Interviewer: Which two sequences do we start from?

Designer: The target is a haloacid dehalogenase-like hydrolase from Bacteroidales, possibly only one domain of it. The binder is a nanobody, and residues are numbered sequentially along each chain.

Target sequence: MHGGATLALAETVAGLGSMILCNPDEFVVGMQVSGNHISSAHEGDTVRAVGTIIHKGRSSHIWNVDVFTSTDKLVSSVRVVNSILKKR

Starting nanobody sequence: QVQLVESGGGLVQAGGSLRLSCVVSGSIAIFTYEGWYRQAPGKQRELVAAIMNGIIILYVDSVKGRFTISKDNAKKTVYLQMNSLKPEDTADYFCNLRKFGVPRYKVWGQGTQVTVSS

Interviewer: Where does the nanobody sit?

Designer: On a mostly nonpolar site with two parts. Target helices supply Val13, Leu16, Gly17, Ile20 and Leu21; a target strand runs from Arg48 to Ile53, with Trp63 nearby. The binder's CDR2 lies along that strand, and its Ile55, Ile57 and Tyr59 form backbone-to-backbone hydrogen bonds with it. Binder Ile56 packs on target Val13, Leu58 on Gly51 and Trp63, and both Tyr33 in CDR1 and Phe100 in CDR3 rest on Ile20. Everything here, structures and outcomes alike, is computed from modelled complexes, not measured.

Interviewer: The first step pairs Ile57Tyr with Tyr59Ser, both in CDR2. What do the old residues do?

Designer: Ile57 shares backbone hydrogen bonds with target Ala49 and Gly51. Tyr59 packs on Val50 and bonds through its backbone to Gly51 and Ile53. The step brings a predicted loss, so the starting design remains the running best. The pose shifts: Tyr57's side chain hydrogen-bonds to the backbone of target Val13 and packs on Val13, Gly17 and Trp63, while Ser59 only grazes Thr52 and Ile53. Ile55 also gives up its backbone bond to Ala49. A likely reason is that the new contacts don't repay the disturbed strand pairing and the lost tyrosine packing.

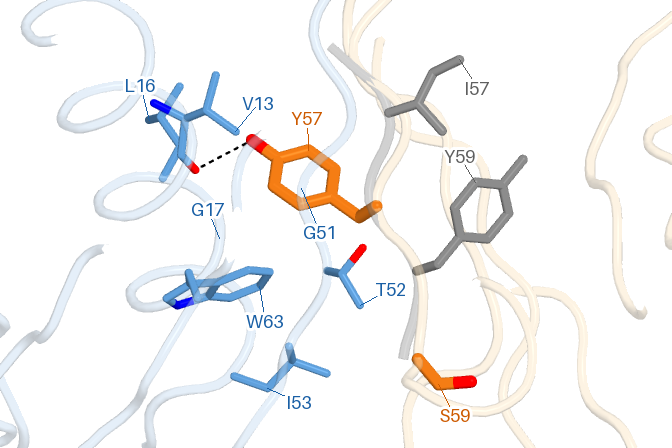
Ile57Tyr and Tyr59Ser near target Val13, Gly17, Thr52, Ile53 and Trp63; old side chains are gray, new ones orange and target residues blue. Throughout, dashed lines are the polar contacts of just the one model drawn; the text follows the consensus of the predictions, so the two can differ.

Interviewer: Next come Leu58Asp in CDR2 and Phe100Leu in CDR3. What is being replaced?

Designer: Leu58 packs on target Gly51 and Trp63, and Phe100 packs on Ile20. The result is a large predicted loss, and the running best is unchanged. The model doesn't settle on a trustworthy pose, so there are no new contacts to read. Asp58 would put a negative charge among nonpolar neighbours, which probably hurts, but this step alone can't separate it from Phe100Leu.

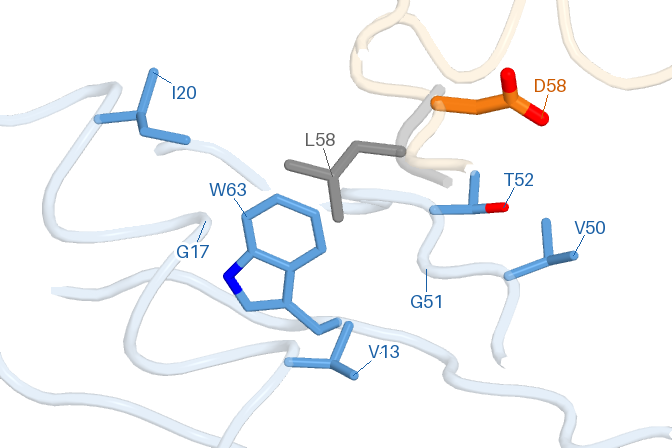
Leu58Asp laid onto the earlier design's pose, with target Val13, Gly17, Ile20, Val50, Gly51, Thr52 and Trp63.

Interviewer: Phe100Leu returns in the next step, now beside Tyr33Val in CDR1. What do Tyr33 and Phe100 touch?

Designer: Both aromatic rings pack on target Ile20. Replacing them together gives a predicted gain, so the design with Val33 and Leu100 becomes the running best. Both new side chains pack on target Leu16 instead, and the unchanged Leu58 now also reaches Gly17. Perhaps smaller aliphatic groups let the loops settle better against the helix. The step doesn't divide the credit, but it does show that Leu100 can sit in an improved design, which turns suspicion for the previous loss towards Asp58.

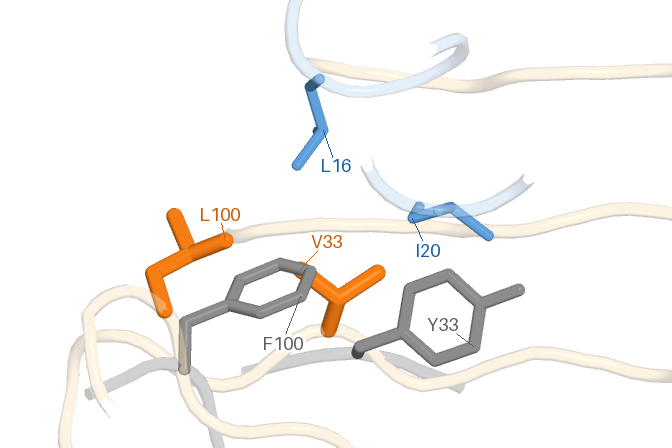
Tyr33Val and Phe100Leu beside target Leu16 and Ile20.

Interviewer: On that design, the next step makes Val33Glu and Ile56Arg. What is at stake?

Designer: Val33 packs on target Leu16, and Ile56 in CDR2 packs on target Val13. The model predicts a large loss, and neither mutation is kept. Again no reliable pose emerges. Two charged side chains facing a nonpolar helix would be costly to bury, which is the likely reason, though their separate shares are unknown.

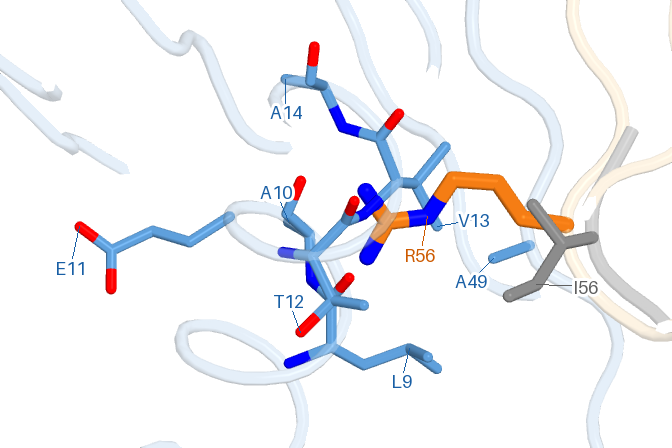
Ile56Arg laid onto the earlier design's pose, with target Leu9, Val13, Ala14 and Ala49 among the residues drawn.

Interviewer: Another pair follows: Ile57Leu and, in CDR3, Arg104Lys. What do those positions contribute?

Designer: Ile57 packs on target Val50 and keeps its backbone bonds to Ala49 and Gly51. Arg104 merely brushes target Pro24. The step gives a predicted loss, and the running best stands. Leu57 holds every one of those contacts and adds packing on Arg48, while Lys104 has no steady contact. The contacts don't explain the result.

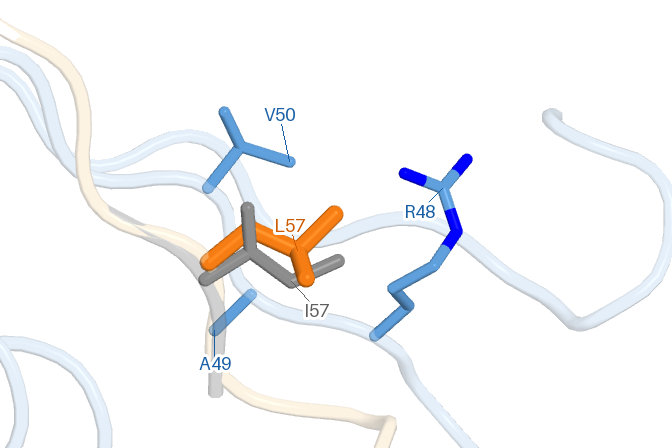
Ile57Leu beside target Arg48, Ala49 and Val50.

Interviewer: Now Leu58Phe together with Leu100Asn. What do the two leucines do in the running best?

Designer: Leu58 packs on target Val13, Leu16, Gly17, Gly51 and Trp63, a central spot, and Leu100 packs on Leu16. Swapping both costs the design: a predicted loss, with nothing carried forward. Phe58 stays well buried, gaining Ile20 but losing Gly51, whereas Asn100 hardly meets Leu16. A polar side chain is a poor match for that leucine, which may be part of the cost; Phe58's share is unclear.

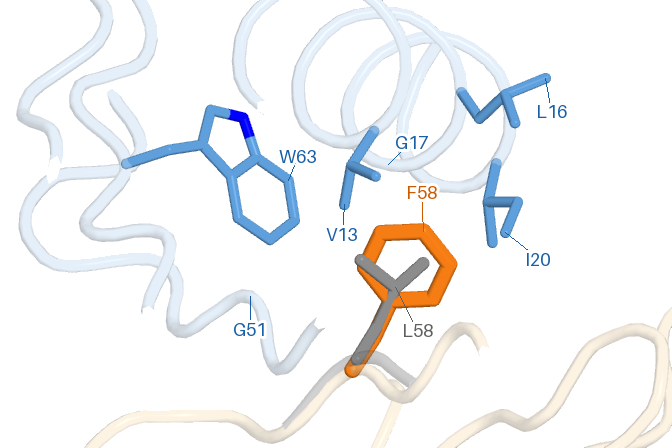
Leu58Phe among target Val13, Leu16, Gly17, Ile20, Gly51 and Trp63.

Interviewer: The next step stays in CDR2, with Met52Leu and Gly54Asp. What do the old residues touch?

Designer: Very little. Met52 lightly touches target Leu16, and Gly54 lightly touches target Arg48. The prediction shows no real change, so the running best is kept as it is. Leu52 and Asp54 make the same light contacts as before, and Ile57 picks up packing on Arg48. With so little resting on either side chain, a flat result is unsurprising.

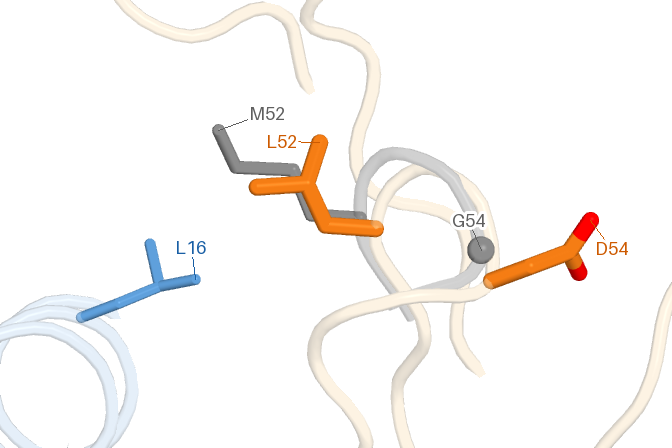
Met52Leu and Gly54Asp, with target Leu16 drawn.

Interviewer: Then Ile55Trp and Tyr59His, in the same loop. What do they replace?

Designer: Ile55 offers a backbone bond to target Ala49. Tyr59 packs on Val50 and pairs through its backbone with Gly51 and Ile53. This is a predicted loss, and both mutations are dropped. The backbone bonds all survive. Trp55 adds packing on Arg48, and His59 packs on and hydrogen-bonds to Thr52, but the packing on Val50 is gone. Losing that nonpolar contact may matter, though Trp55 could equally be to blame.

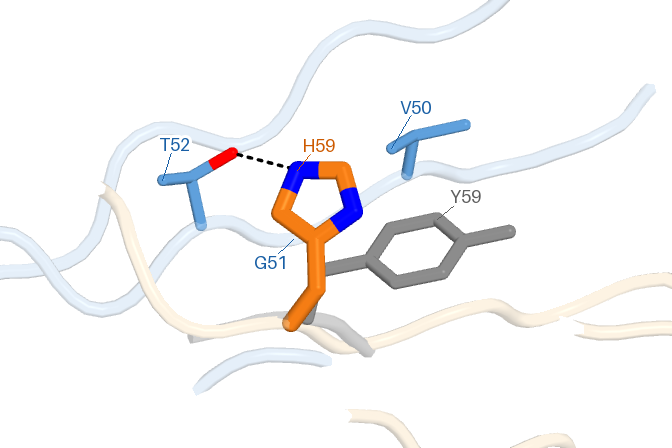
Tyr59His beside target Val50, Gly51 and Thr52.

Interviewer: Positions 33 and 57 come up again, as Val33Ile and Ile57Phe. What are the old contacts?

Designer: Val33 packs on target Leu16. Ile57 packs on Val50 and bonds through its backbone to Ala49 and Gly51. Together the mutations give a predicted gain, and the design carrying Ile33 and Phe57 is the new running best. Ile33 still packs on Leu16; Phe57 keeps its old contacts and adds Arg48. Both new side chains are larger and still nonpolar, so they may simply cover more of the surface. Leu57 showed the same contacts in a losing step, however, so the contact pattern alone isn't the answer.

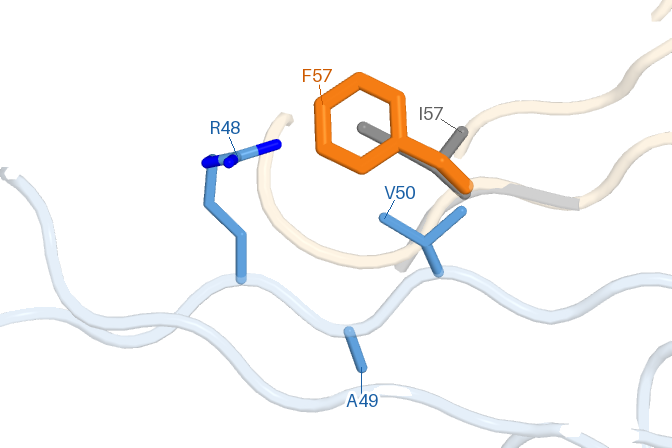
Ile57Phe beside target Arg48, Ala49 and Val50.

Interviewer: From there, the next step tries Glu34Tyr in CDR1 and Ile55Val in CDR2. What do they touch?

Designer: Glu34 has no steady contact with the target, and Ile55 contributes its backbone bond to Ala49. The predicted outcome is level with the running best, which stays in place. Tyr34 also finds no steady contact, and Val55 keeps the bond to Ala49. That fits a position 55 that works mainly through its backbone, where trimming the side chain slightly changes little.

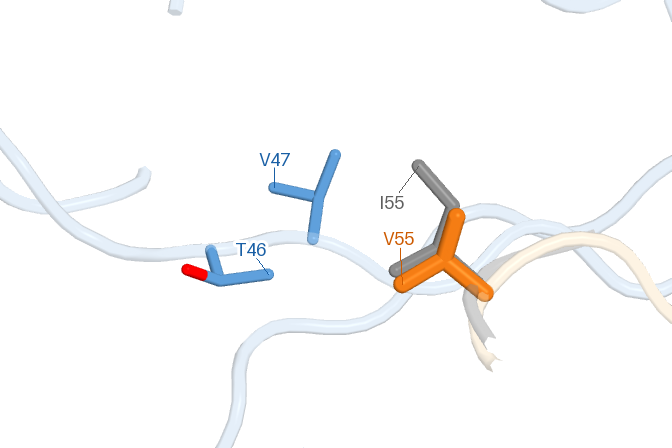
Ile55Val, with target Thr46 and Val47 drawn.

Interviewer: What about Thr32Asn in CDR1 with Arg104Pro in CDR3?

Designer: Neither old residue holds a steady contact with the target. Still, the model returns a predicted loss, and the running best is unchanged. Asn32 and Pro104 make no steady contacts either; the one recorded difference is that Leu58 no longer packs on target Gly17. Proline restricts a loop's backbone, so an indirect effect is possible, but the contacts don't settle it.

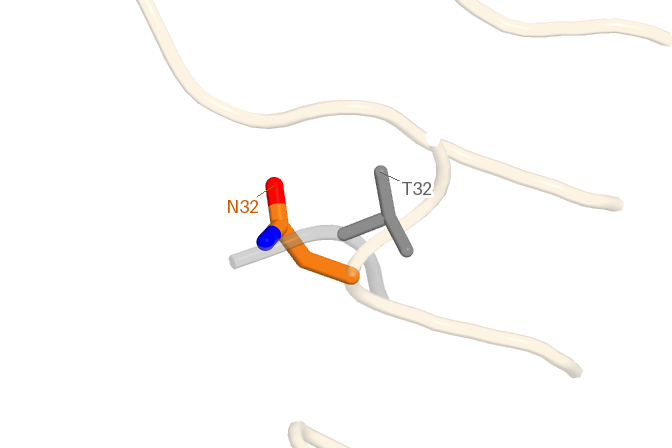
Thr32Asn, with no target residue close enough to be drawn.

Interviewer: Ile56Leu is next, alongside Leu100Asp. What do the old residues do beforehand?

Designer: Ile56 packs on target Val13, and Leu100 now only skims Leu16. The pair produces a large predicted loss and is set aside. Leu56 packs on Leu9 as well as Val13, while Asp100 has no steady contact. Since Leu56 remains well packed, the charge placed near a nonpolar helix is the likelier problem, but the step doesn't prove it.

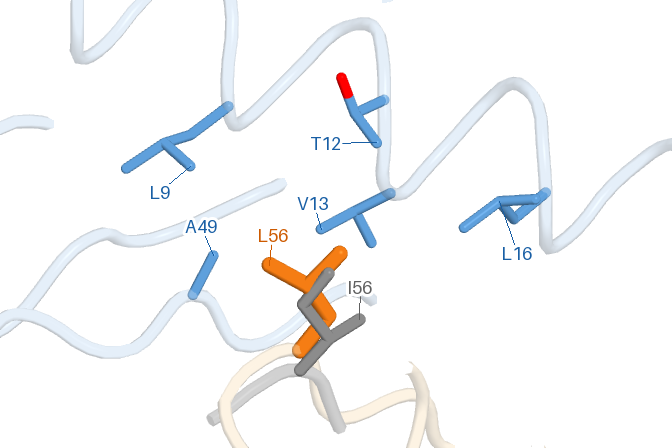
Ile56Leu beside target Leu9, Thr12, Val13, Leu16 and Ala49.

Interviewer: Ile55Val reappears, this time with Leu58Tyr. What does Leu58 hold now?

Designer: In the running best it packs on target Leu16, Gly17, Gly51 and Trp63, while Ile55 keeps its backbone bond to Ala49. The pair suffers a large predicted loss, so Leu58 and Ile55 stay. No dependable pose comes out. Val55 made no difference in its earlier step, so Tyr58 is the likelier culprit: it brings a bulkier, partly polar side chain into a nonpolar spot.

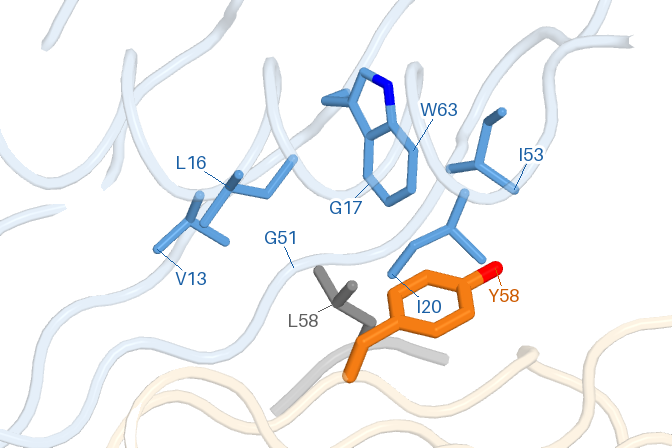
Leu58Tyr among target Val13, Leu16, Gly17, Ile20, Gly51 and Trp63.

Interviewer: And Ile33Tyr with Leu58Trp?

Designer: Ile33 packs on target Leu16, and Leu58 has the central contacts just described. A large predicted loss follows, and the running best survives. Tyr33 moves to Ile20, as in the starting design. Trp58 packs on Val13, Leu16, Gly17, Ile20 and Trp63, and its side chain hydrogen-bonds to Val13's backbone, yet it loses Gly51, and the binder's Leu47 loses Ile20. More contact at position 58 evidently isn't enough; the bulk may disturb the fit around it.

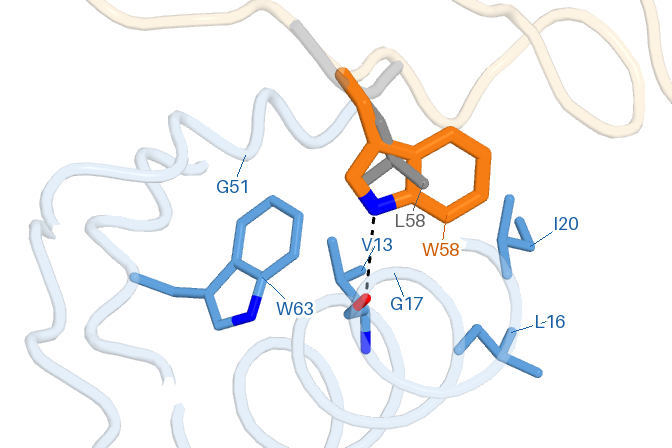
Leu58Trp among target Val13, Leu16, Gly17, Ile20, Gly51 and Trp63.

Interviewer: The following step combines Ile56Leu with Phe57Arg. What is in place before it?

Designer: Ile56 packs on target Val13. Phe57 packs on Arg48 and Val50 and bonds through its backbone to Ala49 and Gly51. The prediction is a large loss, and neither mutation is adopted. Arg57 keeps the backbone bonds but sits close to target Arg48, and Leu56 only lightly touches Leu9, Val13 and Ala49. Two positive charges side by side repel, a probable contributor, with Leu56's part unresolved.

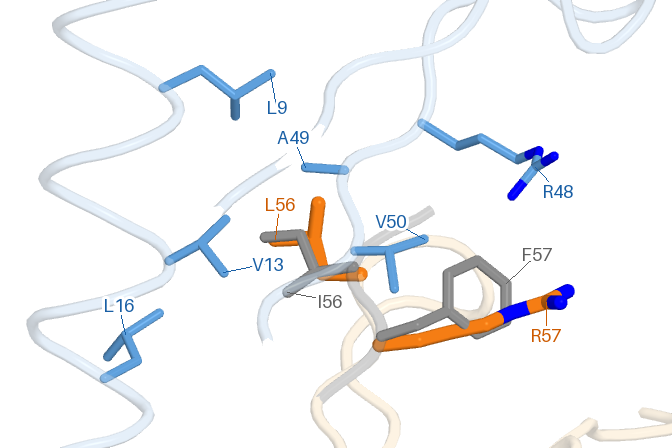
Ile56Leu and Phe57Arg near target Leu9, Val13, Arg48, Ala49 and Val50.

Interviewer: Then Ile33Leu with Ile55Val. What do these isoleucines do?

Designer: Ile33 packs on target Leu16, and Ile55 makes its backbone bond to Ala49. The predicted result is a tie, so the running best is retained. Leu33 packs on both Leu16 and Ile20, Leu100 regains packing on Leu16, and Val55 keeps its bond. Leucine and isoleucine are similar in size and both nonpolar, which plausibly explains the tie.

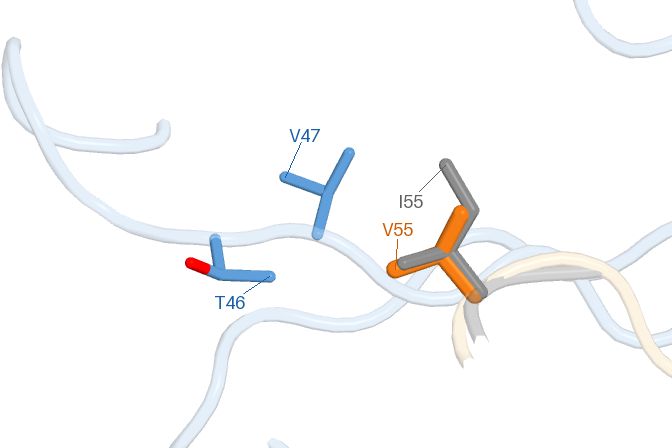
Ile55Val, with target Thr46 and Val47 drawn.

Interviewer: Which design stands at the end?

Designer: The one from the step with Val33Ile and Ile57Phe. Relative to the start it carries Tyr33Ile, Ile57Phe and Phe100Leu, and its overall predicted gain is large.

Final nanobody sequence: QVQLVESGGGLVQAGGSLRLSCVVSGSIAIFTIEGWYRQAPGKQRELVAAIMNGIIFLYVDSVKGRFTISKDNAKKTVYLQMNSLKPEDTADYFCNLRKLGVPRYKVWGQGTQVTVSS

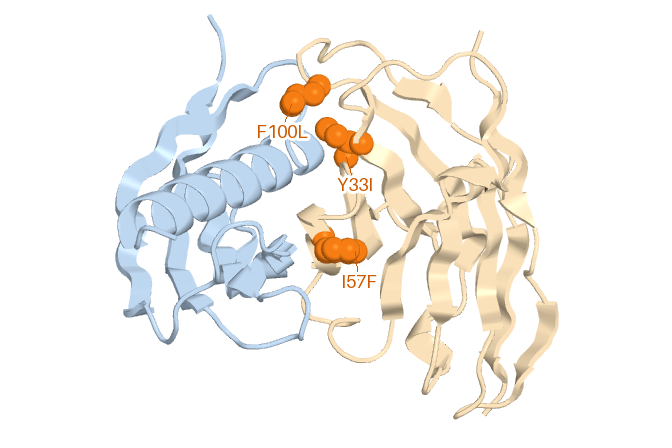
The whole final complex, target pale blue and binder pale orange, with the side chains that differ from the start as orange spheres.

Interviewer: So what does this target want from a binder?

Designer: The predictions favor a nonpolar CDR2 that stays paired with the target strand. At position 57, phenylalanine sits over Val50 and Arg48 in the best design, though it arrived together with Ile33; avoid arginine there, and treat tyrosine and leucine with caution. Position 58 favors leucine, between the helix and Trp63. Aspartate, phenylalanine, tyrosine and tryptophan all appear in losing steps, though always with a partner mutation.

At position 33, a medium-sized aliphatic residue suits Leu16: isoleucine and leucine look equivalent, while glutamate and tyrosine come with large predicted losses in paired steps. Keep isoleucine at 56, against Val13, and tyrosine at 59, against Val50; their replacements all sit in losing steps, but none is tested alone. Position 55 matters mainly for its backbone bond to Ala49, and valine appears to serve as well as isoleucine. At 100, leucine is the safe choice near Leu16, and asparagine or aspartate looks risky.

Positions 52 and 54 tolerate the changes tried. Arg104 is best left alone: both steps that alter it lose, for reasons the contacts don't show. Above all, the predictions advise against burying charge against the helix or placing positive charge beside Arg48, and they show that a bigger side chain with more contacts is not always predicted to bind better.